The target is a DUF473 domain-containing protein from Archaeoglobi, or possibly one domain of it. Its site spans several strands, a short stretch of helix and the neighbouring loops, mixing charged side chains with hydrophobic ones.

The target sequence: MRCYVISGISRYTIEEVLKGNLRTLELRNVVNISSALNAGIGECVFITTAKNVDLSRGVTGIIAEVERKELTTHTMYYSRNDYFEECEMTAVRLKIRPRGVGRIIQVFRKDILSPVEAEVIQLDHFLAR

The starting binder, an antibody Fv: VH: EVQLLESGGGLVQPGGSLRLSCAASGFTFSDYRMNWVRQAPGKGLEWVSSISAGGGSTYYADSLKGRFTISRDNSKNTLYLQMNSLRAEDTAVYYCARGGKSAFDIWGQGTLVTVSS VL: QSVLTQPPSASGTPGQRVTISCTGTSSNIGGGNYVSWYQQLPGTAPKLLIYGNEKRASGVPNRFSGSKSGTSASLAISGLRSEDFADYYCGTYDYKKRATVFGGGTRLEIK

Computed backbone of the complex, before any changes:
């Protein structure tokens, strides 16, 4: 199955997803935001601790279905040498339905800022609800 | 009510061009992958193209050989198909469909494209 | 030639059960991809019946059921009614073609 990759997720977060304690990811990294915005509702995402640059055949992670997406923006203010700047910070809150554990068999990259896709095989199945 | 409405079909000569539109309503358009599927008269369904929810990824059937371009404008809730270098075998009803690679859950009524001299 | 093979026709009488097959390959159904089924009534657009191999779409009666085994999938229709006269298509993802693929369709006639 072909999924958008959500990379660099902490092991703690992966464990909380596996336990069923966490179903919403807050994504702030540009590549992860791009993956989440391009993964449609009902589509597959592959969630892994591997960093984006280390994505390759054999990487393991969680296969999940996109349930809901929420784009949020908030403004940060900071000052530097009597100059004030405002910076908009974007996040995507991605609600997921975990399906199982999988492994990457092929990675598809277009460019450094594009969403990364992978062909994955499912190794373990969660009971569907 | 969730709806998809195609438009822009018609009669065109071989080698001509046509732009199809699909207006979406009743759902958050930017949350969904969108597809074009065609059906020649008396024939089965053929997937043509898809575009990711954010518009960053596009996919085409190999048979099109780069003649068609899918696009979307999420601010206008509209999907497009630019068809160039049209051939007689492109004659079909063209459907707009919402959904991922394995299932299309909402379909438009279709728009007829006829390519003939 | 469609990538997924369906019988071109099927028939039954009201109240009976009919099964429509969909045969694929290791690159599509056998690759662990989900199968969907569509109904196309005469002169209308396709409508999703089954997704995720066995899950019914919203509003679809429970007399429609789907299954998958190996490289093949099946749509079963029990309690046939005259309104079930339609063309039926299976669909799935094929990883070699990097495309959604459909069966050739099955015309179901109700006698």
């Amino acid at each position: 199955m072909r999924c958008y990759v959500i990379s660099g997720i902490s092991r703690y977060t992966i464990e909380e997803v596996l336990k069923g304690n966490l179903r919403t990811l807050e994504l702030r990294n540009v590549v992860n935001i791009s993956s989440a915005l391009n993964a449609g509702i009902g589509e597959c995402v592959f969630i892994t601790t591997a960093k984006n640059v280390d994505l390759s055949r054999g990487v393991t992670g969680i296969i999940a279905e996109v349930e809901r997406k929420e784009l949020t923006t908030h403004t940060m203010y900071y000052s530097r040498n009597d100059y004030f700047e405002e910076c908009e910070m974007t996040a995507v809150r991605l609600k997921i339905r975990p399906r199982g554990v999988g492994r990457i068999i092929q990675v598809f990259r277009k460019d450094i800022l594009s969403p990364v896709e992978a062909e994955v095989i499912q190794l373990d199945h969660f009971l569907a609800r | 009510e969730v709806q998809l409405l195609e438009s822009g079909g018609g009669l065109v000569q071989p080698g001509g061009s046509l732009r199809l539109s699909c207006a979406a309503s009743g759902f958050t358009f930017s949350d969904y992958r969108m597809n074009w599927v065609r059906q020649a008269p008396g024939k089965g369904l053929e997937w043509v193209s898809s575009i990711s929810a954010g518009g960053g990824s596009t996919y085409y059937a190999d048979s099109l050989k780069g003649r068609f371009t899918i696009s979307r404008d999420n601010s206008k809730n509209t999907l497009y198909l630019q068809m160039n270098s049209l051939r007689a075998e492109d004659t079909a009803v063209y459907y707009c469909a919402r959904g991922g690679k394995s299932a299309f859950d909402i379909w438009g009524q279709g728009t007829l494209v006829t390519v003939s001299s | 030639q469609s990538v997924l093979t369906q019988p071109p026709s099927a028939s039954g009488t009201p109240g009976q059960r009919v099964t429509i097959s969909c045969t694929g390959t290791s690159s599509n159904i056998g690759g662990g991809n989900y199968v969907s089924w569509y109904q196309q009534l005469p002169g209308t657009a396709p409508k999703l019946l089954i997704y995720g191999n066995e899950k019914r779409a919203s509003g679809v009666p429970n007399r429609f059921s789907g299954s998958k085994s190996g490289t093949s999938a099946s749509l079963a229709i029990s309690g046939l009614r005259s309104e079930d006269f339609a063309d039926y298509y299976c669909g799935t993802y094929d990883y070699k073609k990097r495309a959604t693929v459909f069966g050739g369709g099955t015309r179901l006639e109700i006698k």

Numbering runs sequentially along each chain, without an antibody numbering scheme. Every structure here is computed and every verdict on binding is a prediction, never a measurement. Each candidate is built from the running best, initially the starting binder, and compared with it.

Q: Do glutamine in place of heavy-chain Ala53, aspartate in place of heavy-chain Gly55 and leucine in place of heavy-chain Ser57 reduce the binder's hold?

A: Yes, the predicted hold drops sharply. In the starting binder, these CDR-H2 residues all make hydrogen bonds: Ala53 and Gly55 through their backbones to target Asn38, and Ser57 to target Tyr4. The candidate has no reliable docked position, so we cannot tell which mutation does the harm.

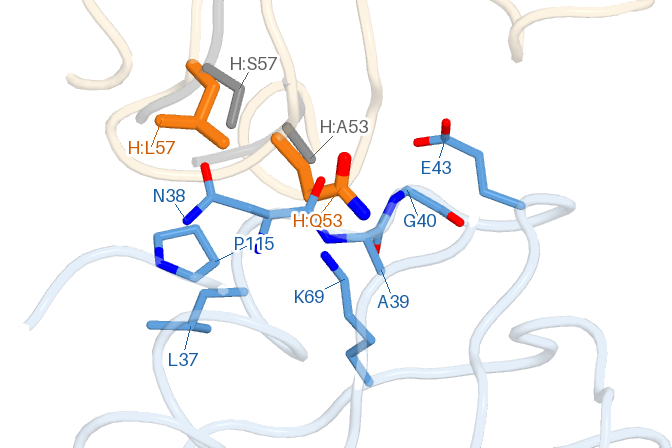
Heavy-chain Gln53 and Leu57 overlaid on the earlier pose near target Asn38 and Pro115, with old side chains gray, new ones orange and target residues blue. Each close-up shows one of several predicted models, with close polar atoms joined by dashes; only those that persist from model to model count as bonds in the text.

Q: Methionine in place of heavy-chain Ala53, alone: gain, loss or wash?

A: A large predicted loss, with no dependable pose. Ala53 nestles against target Asn38 while their backbones hydrogen-bond. So close an approach probably leaves no room for methionine.

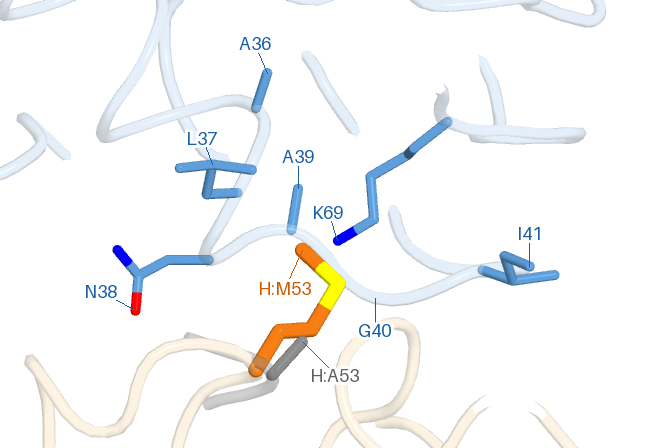
Heavy-chain Met53 overlaid on the earlier pose beside target Leu37, Asn38 and Lys69.

Q: Is binding better with methionine in place of light-chain Tyr34?

A: No, it is predicted to be worse. This CDR-L1 tyrosine only grazes target Arg99, and methionine makes no lasting contact, though heavy-chain Lys101 newly rests against target Arg2. Such small shifts hardly explain the loss; perhaps the ring supports its own loop.

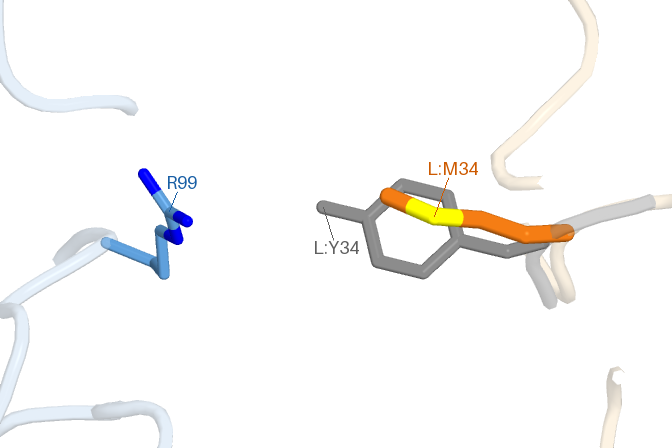
Methionine in place of light-chain Tyr34, with target Arg99.

Q: With valine in place of heavy-chain Gly56, does the binder hold on more tightly?

A: Seemingly yes, in the model, and this becomes the running best. Valine keeps the backbone hydrogen bond to target Asn38, adds one to Lys110 and packs against Asn38 and Pro115. Heavy-chain Tyr59 also settles against target Arg2. A small nonpolar side chain plausibly covers surface that glycine leaves bare.

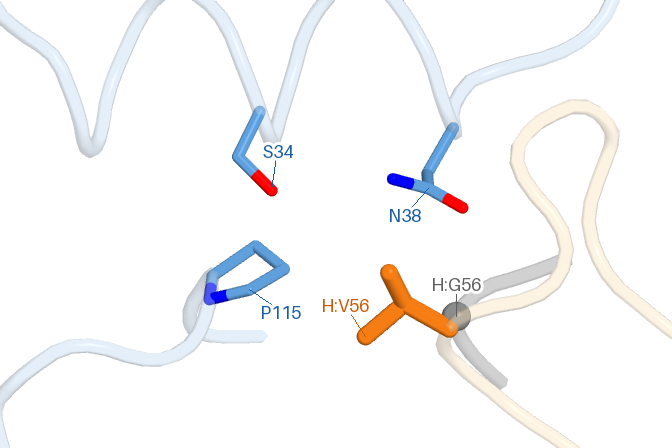
Valine in place of heavy-chain Gly56, with target Asn38 and Pro115.

Q: Does methionine in place of heavy-chain Lys101 weaken the hold?

A: No, the predicted hold becomes firmer, and Met101 joins Val56 in the running best. The CDR-H3 lysine forms salt bridges with target Glu43 and Glu117, whereas methionine has no persistent contact, so the contacts do not explain the gain. Salt bridges need not repay the cost of pulling charges out of water.

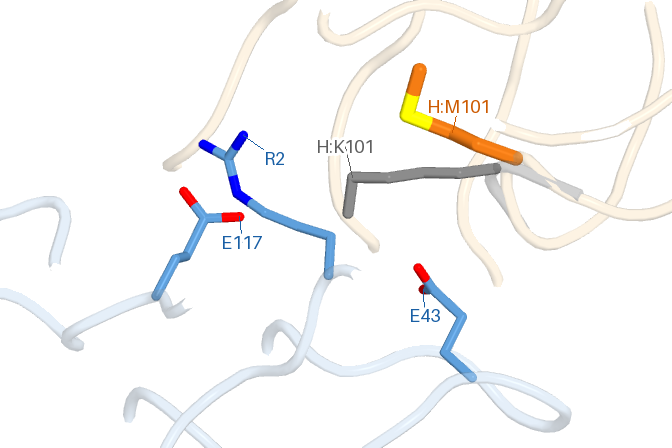
Methionine in place of heavy-chain Lys101, with target Arg2, Glu43 and Glu117.

Q: A quick check on valine in place of heavy-chain Ala53: gain, loss or wash?

A: A heavy loss in the prediction, and the pose becomes uncertain. Valine is compact but branches right beside the backbone. Even that seems too much where alanine meets target Asn38.

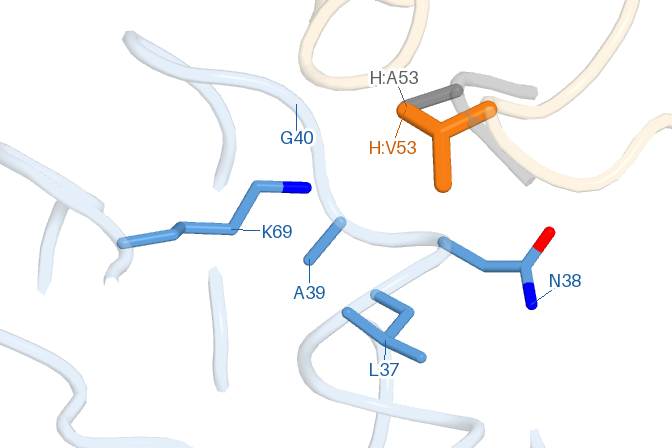
Heavy-chain Val53 overlaid on the earlier pose near target Asn38 and Gly40.

Q: Is binding better after three heavy-chain mutations: threonine in place of Ser30, glutamine in place of Asp31 and leucine in place of Ala53?

A: No, it is computed to be far worse, without a trustworthy pose. In CDR-H1, Ser30 only brushes target Leu37 and Lys69, while Asp31 packs against Ile41 and Lys69 and pairs backbones with Ile41. Earlier results make the bulk at heavy-chain 53 the suspect, but it is not isolated here.

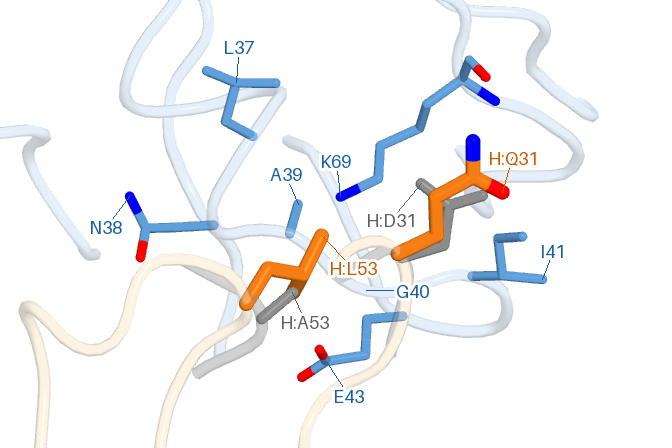
Heavy-chain Leu53 and Gln31 overlaid on the earlier pose near target Asn38, Ile41 and Lys69.

Q: Does arginine in place of heavy-chain Met101 give a tighter grip?

A: Seemingly not; the predicted grip stays similar, so methionine remains. Arginine restores the salt bridges to target Glu43 and Glu117, packs against Arg2 and hydrogen-bonds to its backbone. But it also puts like charges together, and light-chain Tyr93 loses its hydrogen bond to that same Arg2. These effects may cancel.

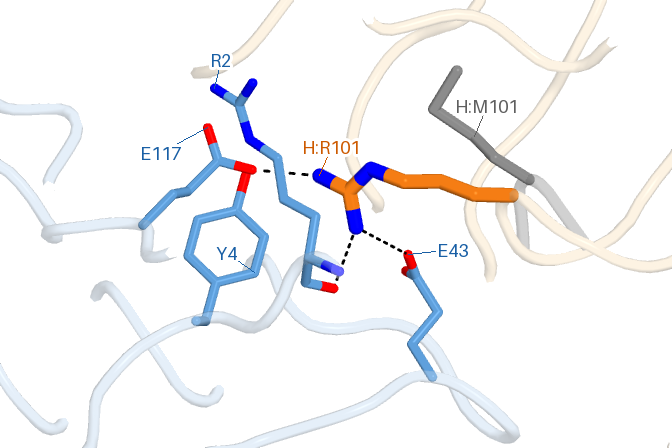
Arginine in place of heavy-chain Met101, with target Arg2, Glu43 and Glu117.

Q: Does alanine in place of heavy-chain Val56 reduce the hold?

A: No, the modelled hold is about the same, and valine stays. Alanine stops packing against target Asn38 but keeps the backbone hydrogen bond to it and still touches Pro115. A methyl group may supply most of what glycine lacks.

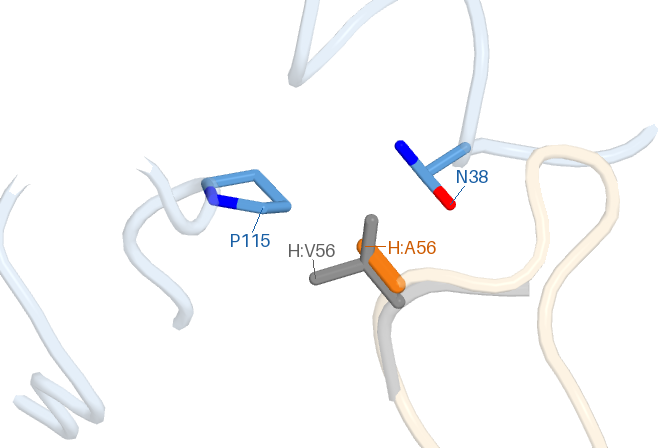
Alanine in place of heavy-chain Val56, with target Asn38 and Pro115.

Q: On the heavy chain, asparagine in place of Ser30, lysine in place of Gly54 and lysine in place of Tyr59: gain, loss or wash?

A: A large computed loss, with no credible docking. Ser30 is peripheral, but the backbone of Gly54 hydrogen-bonds to target Leu37 and Asn38, and Tyr59 to target Arg2 and Glu117. Trading that tyrosine for a positive charge beside Arg2 could be costly, though the blame cannot be divided.

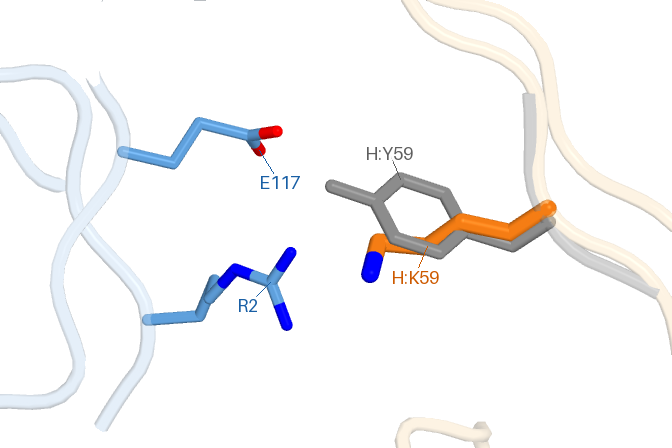
Heavy-chain Lys59 overlaid on the earlier pose near target Arg2 and Glu117.

Q: Is binding better with aspartate in place of light-chain Tyr95?

A: Not better; essentially unchanged in the prediction, so the running best stands. Both residues at this CDR-L3 position lie against target Glu119. Aspartate brings a like charge close to it without evident cost, perhaps because water screens the pair.

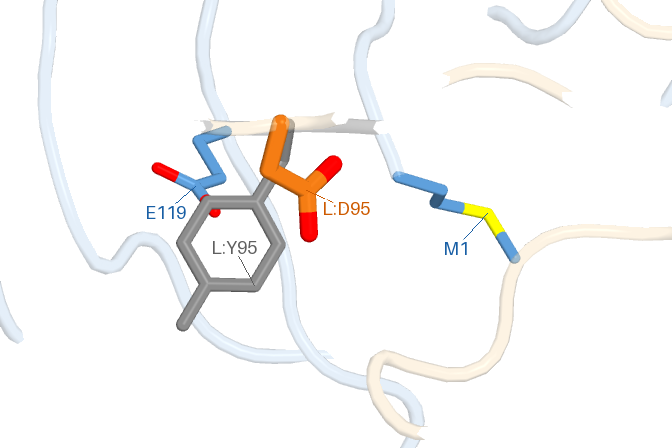
Aspartate in place of light-chain Tyr95, with target Met1 and Glu119.

Q: With arginine in place of heavy-chain Met101, aspartate in place of light-chain Gly32 and aspartate in place of light-chain Tyr95, is the grip tighter?

A: Seemingly yes, by the prediction, and all three enter the running best. Gly32 hardly reaches target Met1. Asp32 packs against Met1 and Gln122, hydrogen-bonds to the backbone of Gln122, and uses its own backbone to bond to Arg99. Asp95 now bonds to the backbone of target Met1, and Arg101 again bridges Glu43 and Glu117.

Nearby, heavy-chain Val56 reaches target Ser114, and heavy-chain Tyr59 leaves Arg2, taking over the bond to Tyr4 from heavy-chain Ser57. Arg101 and Asp95 are each neutral alone, which points toward Asp32, but it is never tested singly and the three may cooperate.

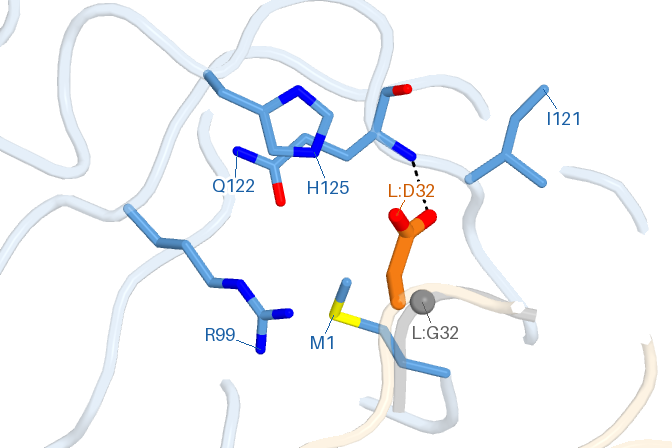
Aspartate in place of light-chain Gly32, with target Met1, Arg99 and Gln122.

Q: Is the hold reduced by three heavy-chain mutations: asparagine in place of Asp31, leucine in place of Arg33 and proline in place of Val56?

A: Yes, the predicted hold is greatly reduced, and no convincing pose emerges. Asp31 lies against target Ile41 and Lys69, Arg33 forms a salt bridge with Glu43, and the backbone of Val56 bonds to Asn38. The mutations remove charges that suit their neighbours, and proline has no backbone NH to donate. Any of these could matter.

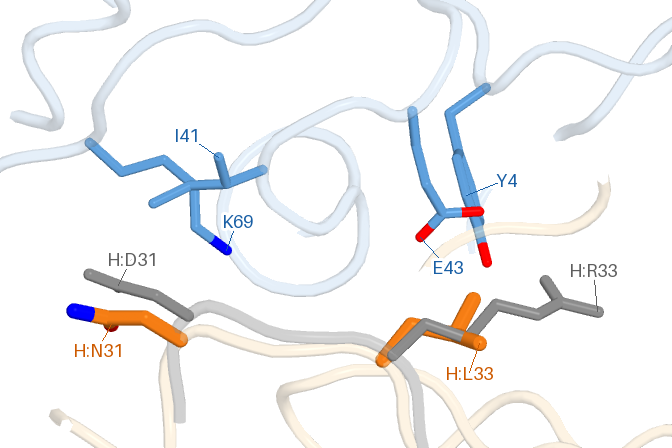
Heavy-chain Asn31 and Leu33 overlaid on the earlier pose near target Ile41, Glu43 and Lys69.

Q: Staying on the heavy chain, arginine in place of Gly54, aspartate in place of Thr58 and aspartate in place of Arg101: gain, loss or wash?

A: A predicted loss. Arg54 packs against target Leu37 and Asn38 but loses glycine's backbone bond to Leu37. Asp58 gives up a faint contact with target Lys110. Asp101 trades salt bridges to target Glu43 and Glu117 for one to Arg2, and sits near the like-charged Glu43. The lost backbone bond and that repulsion are both plausible causes.

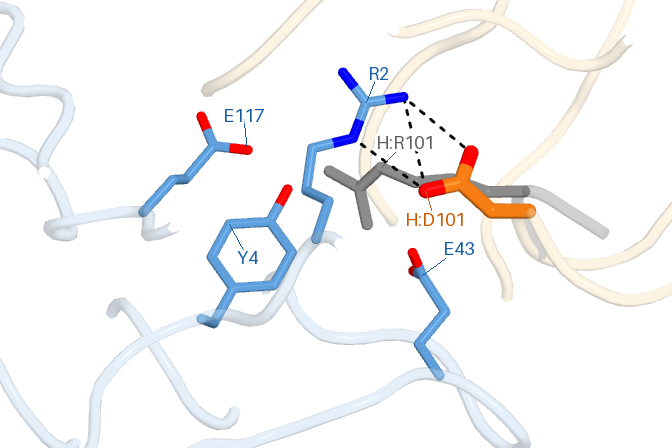
Aspartate in place of heavy-chain Arg101, with target Arg2, Glu43 and Glu117.

Q: Is binding better with proline in place of heavy-chain Ser52, tyrosine in place of heavy-chain Ala53 and phenylalanine in place of light-chain Tyr34?

A: No, it is expected to be much worse, and the model cannot place the binder with confidence. Ser52 and Ala53 both hydrogen-bond to target Asn38 and pack against it, while Tyr34 now rests on target Arg99. Proline removes a hydroxyl and tyrosine adds bulk where space seems scarce, though neither is tested alone.

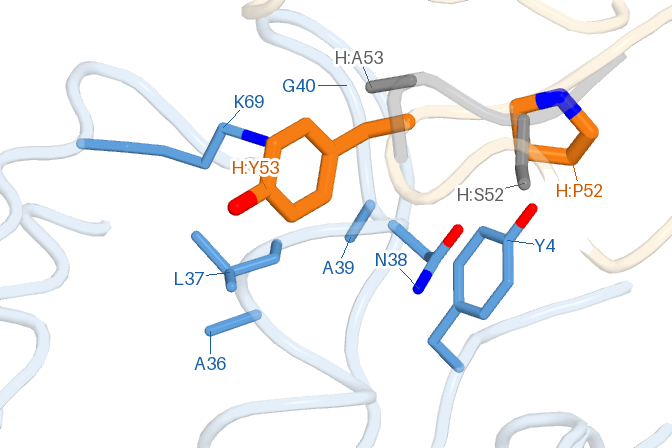
Heavy-chain Tyr53 and Pro52 overlaid on the earlier pose near target Tyr4, Leu37 and Asn38.

Q: Does phenylalanine in place of light-chain Tyr93 tighten the grip?

A: Seemingly not; the modelled grip loosens. Either ring packs against target Arg2, but light-chain Tyr34 loses its contact with target Arg99. The contacts give no direct explanation; the missing hydroxyl may help position the light-chain loops.

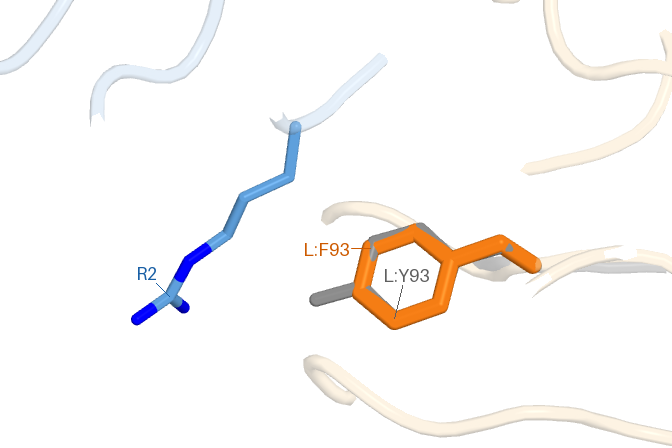
Phenylalanine in place of light-chain Tyr93, with target Arg2.

Q: Do alanine in place of heavy-chain Val56, glycine in place of light-chain Tyr34 and tyrosine in place of light-chain Asp95 reduce the hold?

A: Yes, the predicted hold is reduced. Ala56 makes backbone bonds to target Asn38 and Ser114 but loses valine's packing. Gly34 no longer reaches target Arg99, and Tyr95 lacks aspartate's bond to the backbone of target Met1. The exchanges at 56 and 95 are neutral in an earlier setting, so losing Tyr34 is the likeliest cause, though unproven.

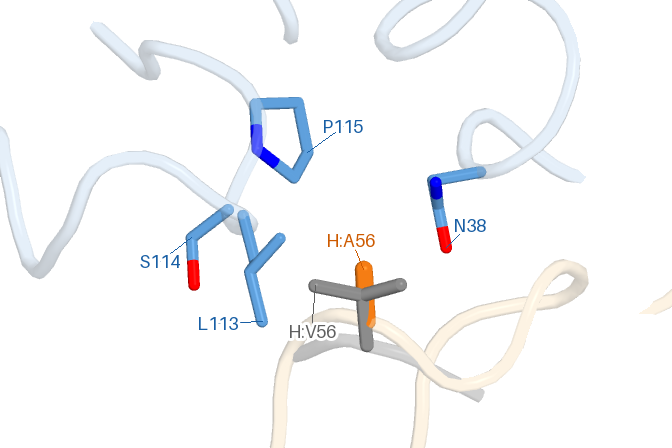
Alanine in place of heavy-chain Val56, with target Asn38, Ser114 and Pro115.

The best design overall carries heavy-chain Val56 and Arg101 with light-chain Asp32 and Asp95. It is predicted to bind far better than the starting binder, and its interface is modelled with confidence.

Its sequence: VH: EVQLLESGGGLVQPGGSLRLSCAASGFTFSDYRMNWVRQAPGKGLEWVSSISAGGVSTYYADSLKGRFTISRDNSKNTLYLQMNSLRAEDTAVYYCARGGRSAFDIWGQGTLVTVSS VL: QSVLTQPPSASGTPGQRVTISCTGTSSNIGGDNYVSWYQQLPGTAPKLLIYGNEKRASGVPNRFSGSKSGTSASLAISGLRSEDFADYYCGTYDDKKRATVFGGGTRLEIK

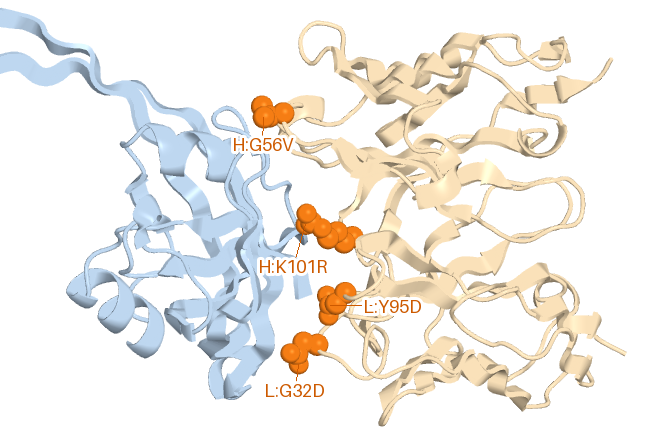
The whole final complex, with the target pale blue, the binder pale orange and side chains that differ from the start as orange spheres.

What does this target want? The predictions favor a close fit of heavy-chain residues 52 to 56 around target Leu37 and Asn38, held largely by backbone hydrogen bonds. They favor alanine at heavy-chain 53 and a small nonpolar side chain, valine or alanine, at 56 facing target Pro115. Heavy-chain Asp31, Arg33 and Tyr59 carry contacts to target Ile41, Glu43 and Glu117 respectively, though none is tested alone. At heavy-chain 101, methionine beats lysine and arginine matches methionine, so salt bridges there appear optional.

On the light chain, the predictions favor tyrosine at 34 beside target Arg99 and at 93 against target Arg2. Aspartates at 32 and 95, reaching target Gln122 and Met1, are favored in combination with heavy-chain Arg101.

Above all, the predictions argue against anything larger than alanine at heavy-chain 53. They also discourage removing either light-chain tyrosine and, less certainly, placing proline in CDR-H2 or a negative charge beside target Glu43.